The starting design is a nanobody that sits against a helical stretch of its target, a peptidoglycan-binding domain-containing protein from an unclassified Streptomyces, using both its CDR loops and its framework. All structures and binding outcomes here are computed, not measured.

Target sequence: ALAQGADPDGAGTLREGDSGAEVADLQERLLRIPDVYAHGATDGRYDTVLTEAVARFQLWYGIRGDESGVYGDDTRRDLESRTATAG

Starting nanobody: EVQLQASGGGFVQPGGSLRLSCAASGATFSPIEEGWFRQAPGKEREFVSAISDSGIPRHYYADSVKGRFTISRDNSKNTVYLQMNSLRAEDTATYYCAWLIRQSSGTLTHYWGQGTQVTVSS

Predicted structure:
Amino acid sequence: ALAQGADPDGAGTLREGDSGAEVADLQERLLRIPDVYAHGATDGRYDTVLTEAVARFQLWYGIRGDESGVYGDDTRRDLESRTATAG
Amino acid sequence: EVQLQASGGGFVQPGGSLRLSCAASGATFSPIEEGWFRQAPGKEREFVSAISDSGIPRHYYADSVKGRFTISRDNSKNTVYLQMNSLRAEDTATYYCAWLIRQSSGTLTHYWGQGTQVTVSS
């Protein structure tokens, strides 16, 4: 069944089973965070390893607005803030 | 259902040591991660330390505790420890353990223990 209530902030939520450039961007950003996704792939596939890394990031950094292991608005905001590209 | 029991808190002078324990009971799956968190009055809960059991096994520490705290796990007792040395007044907080477990359904769930108080004062 289709998800109800589209995310009004744009790109939408990423979760296990998703794929694409947005997933690759998530993976690349998580590699910049100490220790949450060490040696993780950047292949654009939201697999179980990435799911666990997102949950770890959420737990360690106190993100409370999203389901564990799901890359929603609160998680994205925090991660993008920490990994903004210099220059 | 997993239940976590944190213990080992107490009153200690600056420079002293304490060892916290977090024991799990109930029907359990192998945890993906076991962690310690703390919350001082008037502050948000913050990460202290964790052991990852998924992927490459690793031990992690917040910058404020590196070199002073050591996390360890006794697999035979389903218990995780936090050895806290060189304690400072700033370490005063309620300490919580949390485990991240993947349920048989595939769902990730955080389980939290009740807090144990650590007070560092002269």
């Amino acid at each position: 069944a289709l998800a109800q209530g589209a995310d009004p902030d744009g790109a939408g939520t990423l979760r296990e089973g998703d794929s694409g450039a947005e997933v690759a961007d998530l993976q690349e950003r998580l590699l910049r965070i100490p220790d949450v996704y060490a040696h993780g792939a950047t292949d654009g596939r939201y697999d179980t390893v990435l799911t666990e890394a997102v949950a770890r990031f959420q737990l360690w950094y106190g993100i409370r607005g999203d389901e564990s292991g799901v890359y929603g608005d609160d998680t994205r905001r925090d991660l993008e803030s920490r990994t903004a590209t210099a220059g | 259902e997993v239940q976590l029991q944190a213990s080992g808190g107490g009153f200690v002078q600056p420079g002293g040591s304490l060892r916290l324990s977090c024991a799990a009971s109930g029907a359990t799956f192998s945890p993906i991660e076991e962690g310690w968190f703390r919350q001082a009055p008037g502050k948000e809960r913050e990460f202290v330390s964790a052991i990852s059991d998924s992927g490459i096994p690793r031990h992690y520490y917040a910058d404020s505790v590196k070199g002073r705290f050591t996390i360890s796990r006794d697999n035979s007792k389903n218990t995780v420890y936090l050895q806290m040395n060189s304690l400072r007044a700033e370490d005063t907080a309620t300490y919580y353990c949390a485990w991240l477990i993947r349920q048989s359904s595939g769902t990730l769930t955080h389980y939290w223990g009740q807090g144990t108080q650590v007070t560092v004062s002269s």

Numbering is sequential along each chain, not by an antibody scheme, and residues belong to the binder unless marked as the target's. E33 in CDR1 meets target R56 and W60, while F37, F47, A50, Y60 and W112 gather around target L59 and W60. CDR3 reaches target T51, E52, A55, L59 and S68. Each trial mutates the baseline, meaning the best design so far.

Trial 1. What do R58L and R102L do? R58 hydrogen-bonds to target H39, and R102 forms a salt bridge with target E52.

Prediction: The pair ranks far worse, and no reliable binding arrangement emerges. Leucine can make neither polar interaction, so either loss could be responsible.

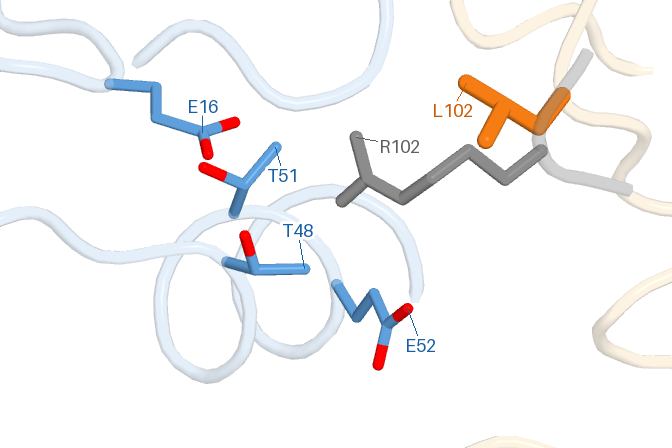
R102L beside target E16, T48, T51 and E52, with the old side chain gray, the new one orange and target residues blue. Each close-up shows one of several predicted models, with close polar atoms joined by dashes; the discussion ignores those that don't recur across predictions.

Trial 2. How do E33Q and L108M fare? E33 lies against target R56 and W60, salt-bridging the first and hydrogen-bonding to the second. L108 rests on target T51.

Prediction: They are strongly disfavored by the calculation, which cannot place the binder with confidence. Glutamine keeps glutamate's size without its charge, suggesting a lost salt bridge, though the methionine may contribute.

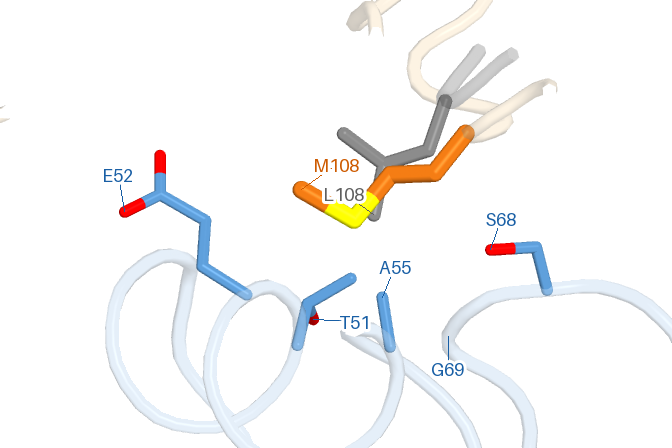
L108M near target T51, E52, A55 and S68.

Trial 3. What about E33D and R58H? E33 pairs with target R56, and R58 bonds to target H39.

Prediction: This variant comes out behind, with its placement uncertain. Aspartate keeps the charge but may be too short to engage both target R56 and W60. The histidine's effect cannot be separated.

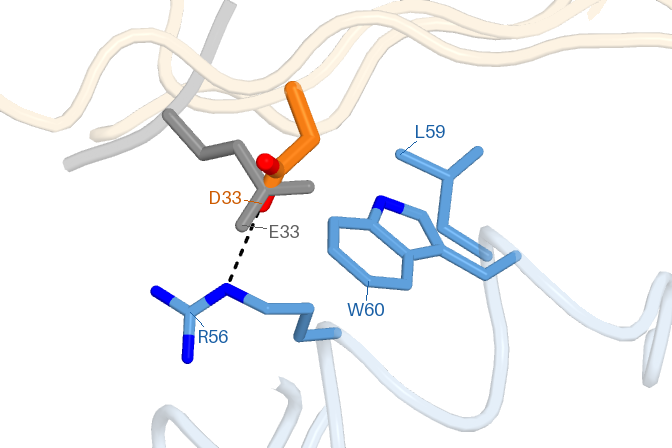
E33D with target R56, L59 and W60.

Trial 4. What follows from E34S and H110A? E34 has no stable target contact, while H110 leans on target L59 and hydrogen-bonds to target S68.

Prediction: The mutations are predicted to strengthen binding greatly, and both enter the baseline. S34 makes no lasting contact, and A110 only grazes target L59 and S68, so the contacts do not explain the gain. Smaller side chains may let the loops settle better.

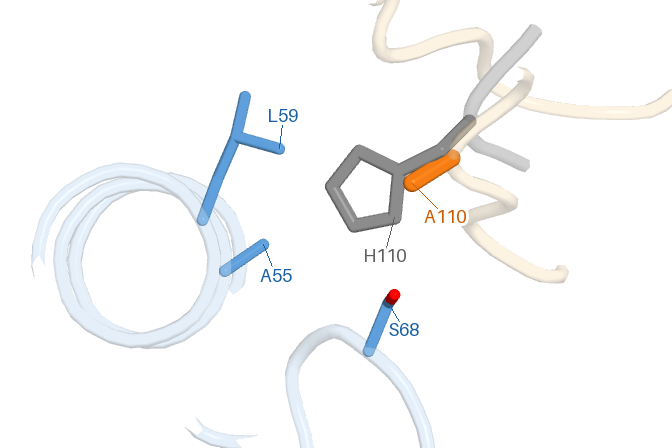
H110A beside target A55, L59 and S68.

Trial 5. What happens with T107R and T109K? Neither CDR3 threonine touches the target consistently.

Prediction: The pair ranks better and is carried forward. R107 lies against target E67 and forms a salt bridge with it, while K109 brushes target S68. A long, positive side chain reaching an acidic loop residue is the likely benefit, although neither mutation is tested alone.

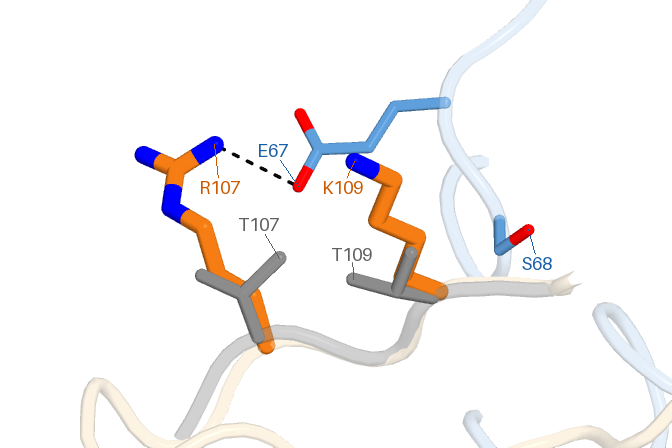
T107R and T109K with target E67 and S68.

Trial 6. How do E33R, S54F and L100S compare with the baseline? E33 engages target R56 and W60, S54 skims target E52 and R56, and L100 in CDR3 covers target A55.

Prediction: They come out far behind, without a dependable model of the complex. R33 would probably repel target R56, and the other mutations may add to the damage.

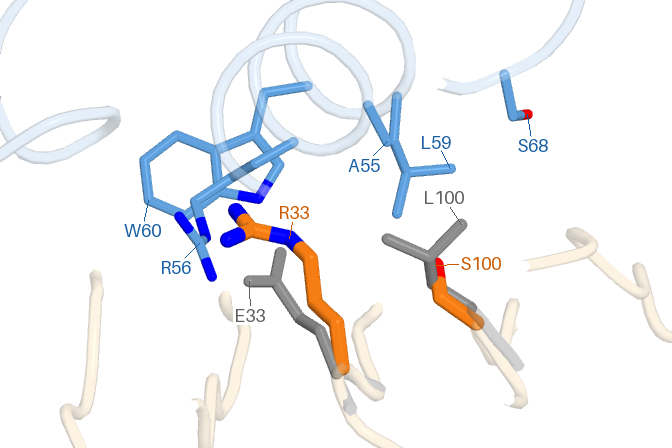
E33R and L100S laid onto the earlier design's pose, near target A55, R56 and W60.

Trial 7. What is the effect of E33G and L100T? The old side chains meet target R56 and W60, and target A55, respectively.

Prediction: They are predicted to be very harmful. G33 holds no stable contact, and T100 only just reaches target A55, L59 and S68. Losing a salt bridge, a hydrogen bond and nonpolar packing together plausibly explains the drop.

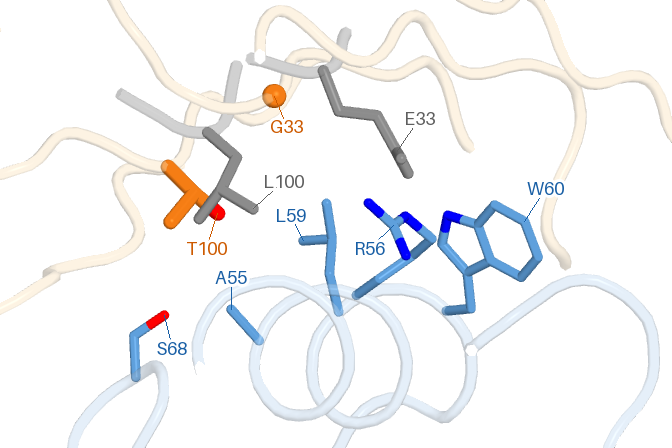
E33G and L100T near target A55, R56, L59 and W60.

Trial 8. Where do A98P, R102K and R107N lead? A98 lightly touches target L59, while R102 and R107 form salt bridges with target E52 and E67, respectively.

Prediction: The variant ranks far worse, and its contacts cannot be read reliably. Asparagine removes a charge, lysine shortens the reach of another, and proline may distort the base of CDR3.

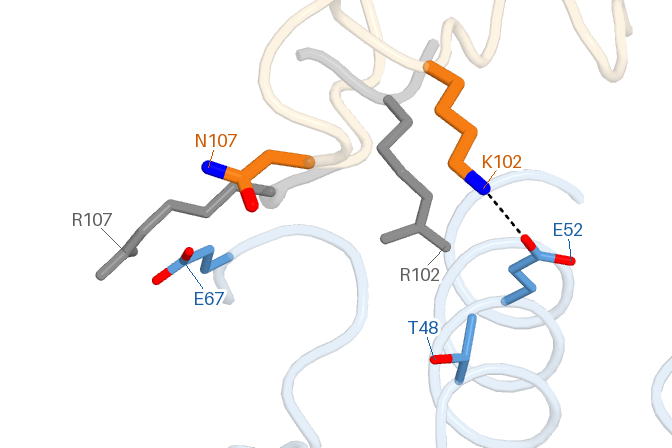
R102K and R107N with target T48, E52 and E67.

Trial 9. What do I32L and R107L change? I32 in CDR1 rests on target E52, and R107 pairs with target E67.

Prediction: They are predicted to weaken binding. L32 keeps its contact with target E52, but L107 scarcely reaches target E67, making the lost salt bridge the likelier cause.

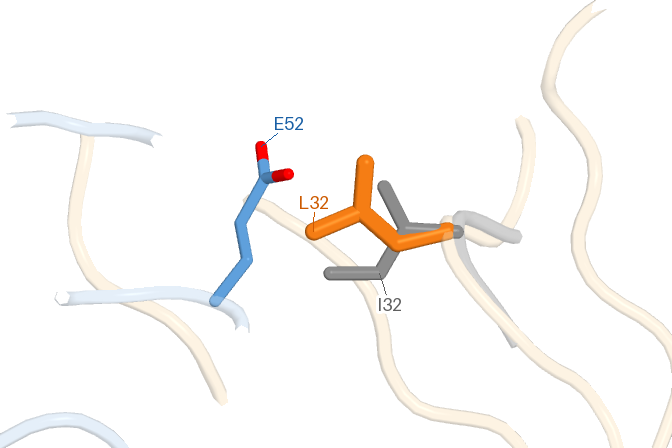
I32L beside target E52.

Trial 10. How does I32L fare with R107Y? Again, I32 starts against target E52 and R107 against target E67.

Prediction: The pair is disfavored by the calculation. L32 preserves its packing, Y107 merely grazes target E67, and L108 loses a contact it has in the baseline with target E52. An aromatic ring seems a poor substitute for the charge, though I32L may share the blame.

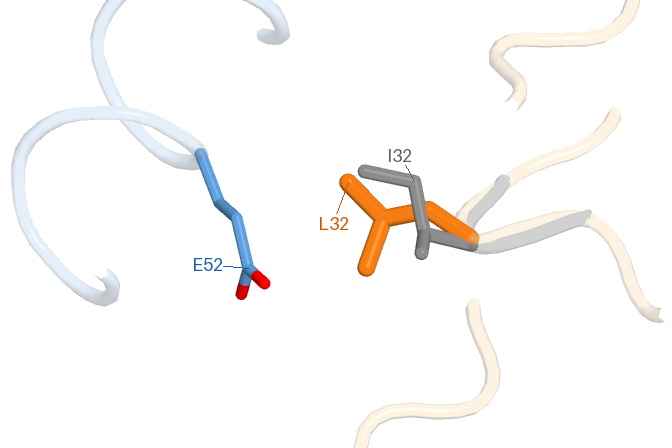
I32L and its target neighbor E52.

Trial 11. What comes of E33Y and L100T? E33 bonds to target R56 and W60, and L100 sits on target A55.

Prediction: The design falls far behind, with no trustworthy placement. Tyrosine is bulky and uncharged, so it probably cannot replace glutamate, and threonine offers less nonpolar surface than leucine.

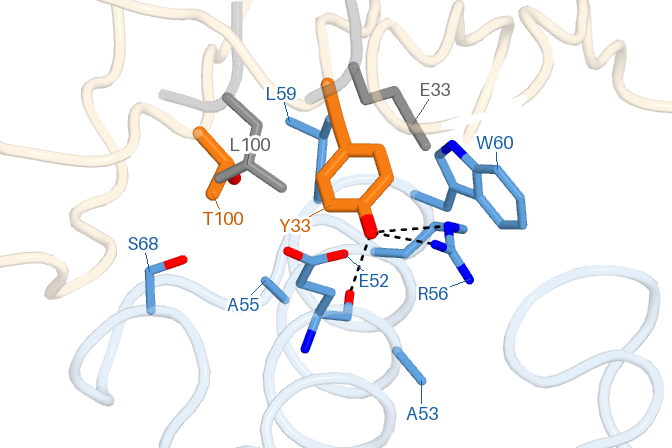
E33Y and L100T near target A55, R56, L59 and W60.

Trial 12. What about E33R with A98G? E33 is the partner of target R56, and A98 brushes target L59.

Prediction: Binding is predicted to weaken sharply, and the arrangement is unresolved. Repulsion from target R56 is again plausible, this time with L100 intact, though glycine could also loosen CDR3.

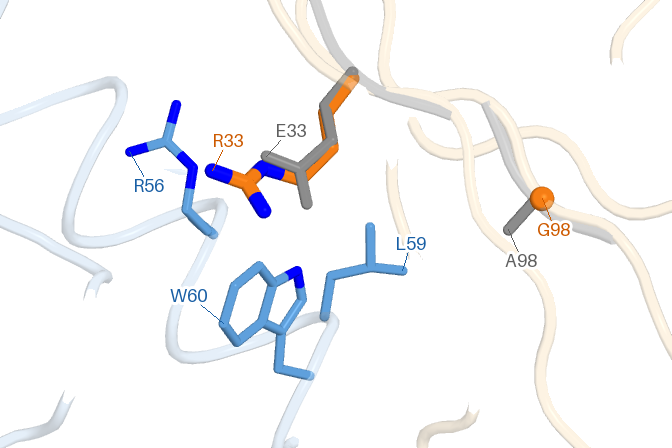
E33R and A98G laid onto the earlier design's pose, near target R56, L59 and W60.

Trial 13. How do I32N, A50L and R107N perform? The old residues contact target E52, W60 and E67, respectively.

Prediction: They rank far worse and yield no convincing complex. Leucine may crowd target W60 where the small CDR2 alanine fits, while the asparagines give up nonpolar surface and a positive charge.

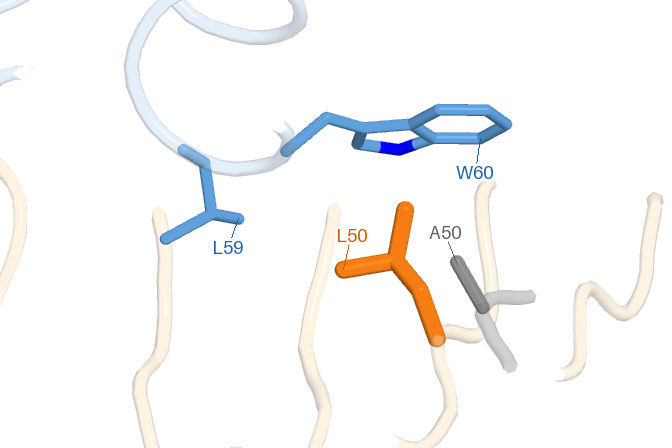
A50L beside target L59 and W60.

Trial 14. What do I32F and L100R bring? I32 lies against target E52, and L100 against target A55.

Prediction: The calculation strongly disfavors them and leaves the binder's position in doubt. Phenylalanine may be too large, and arginine would bring a charge to a small nonpolar patch.

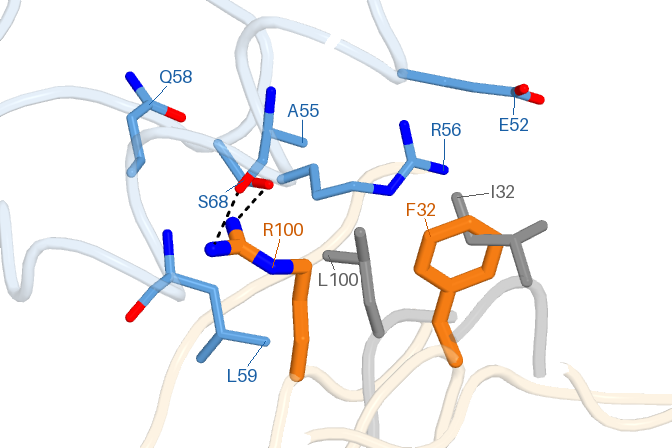
L100R and I32F near target E52, A55, R56 and L59.

Trial 15. What results from I32L and L108M? I32 touches target E52, and in the baseline L108 nestles against target T51, E52 and S68.

Prediction: The pair comes out behind. L32 and M108 keep those contacts, M108 adds target A55, and R102 gains a salt bridge with target E16. The contacts do not explain the decline, a reminder that extra contacts need not mean a better fit.

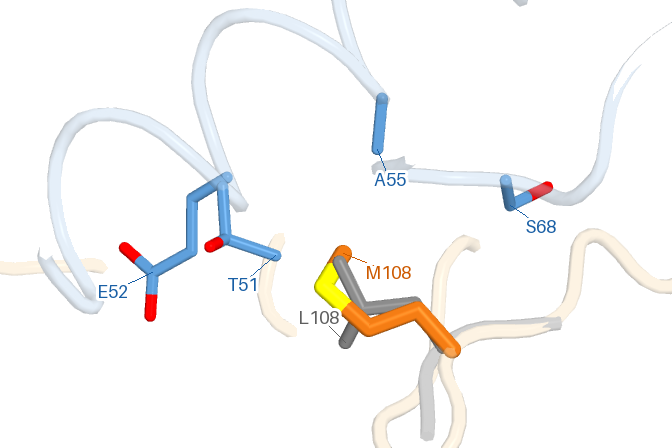
L108M among target T51, E52, A55 and S68.

Trial 16. How do I32L, R102K and A110L compare? I32 rests on target E52, R102 salt-bridges that same residue, and A110 skims target L59 and S68.

Prediction: Together they are predicted to be harmful. L32 keeps its contact and L110 settles against target L59, but K102 loses the salt bridge and only brushes target T48. L108 also slips off target E52. These losses may outweigh the added packing.

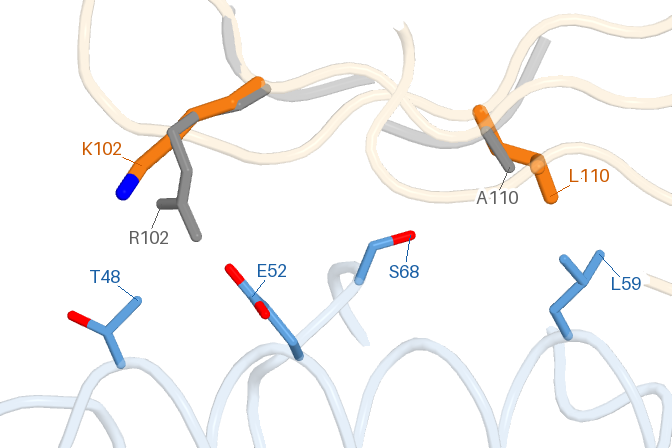
A110L and R102K with target T48, E52, L59 and S68.

Trial 17. What happens with P31V in CDR1 and D53N and G55R in CDR2? None of the old residues holds a steady contact with the target.

Prediction: The trio is favored by the calculation and joins the baseline. The new residues make no stable contacts either, so direct interactions offer no explanation. A change in loop shape, or more positive charge toward an acidic target, might help.

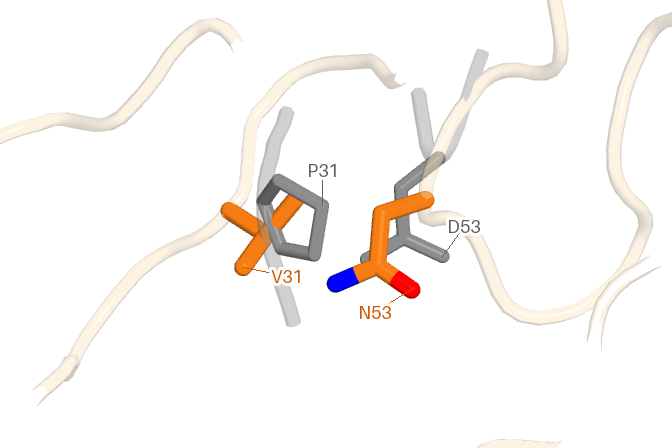
P31V and D53N, with no target residue close enough to be drawn.

The best design overall carries P31V, E34S, D53N, G55R, T107R, T109K and H110A. It ranks far better than the start, and its interface is predicted with confidence.

Final nanobody: EVQLQASGGGFVQPGGSLRLSCAASGATFSVIESGWFRQAPGKEREFVSAISNSRIPRHYYADSVKGRFTISRDNSKNTVYLQMNSLRAEDTATYYCAWLIRQSSGRLKAYWGQGTQVTVSS

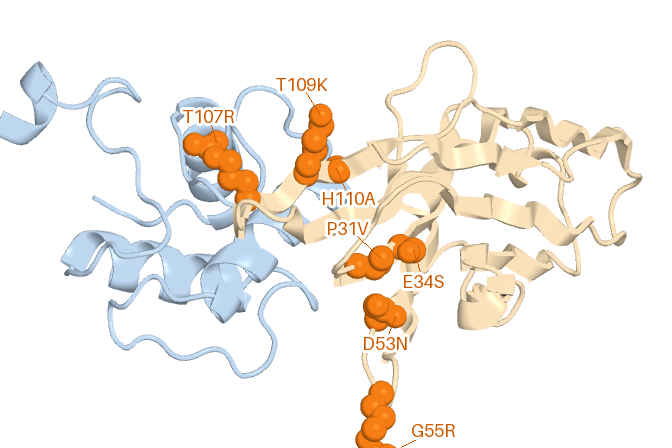
The final complex, with the target pale blue, the binder pale orange and side chains that differ from the start as orange spheres.

The predictions favor a binder with glutamate at position 33, pairing with target R56 and hydrogen-bonding to target W60. Every variant that replaces it ranks worse, although each carries other mutations too. Around it, aromatic F37, F47, Y60 and W112, which no trial alters, join small A50 in covering target L59 and W60. Branched nonpolar I32, L100 and L108 supply packing around target T51, E52 and A55.

Arginine is favored at positions 102 and 107, opposite target E52 and E67, as is the combination of small residues at 34 and 110. Positions without direct contacts, such as 31, 53 and 55, can also matter. R45 lies near the like-charged target R64 in the final model, with untested effect. The predictions argue against combinations that remove or shorten the salt-bridging side chains, put a polar residue at 100, replace I32 or add bulk at 50.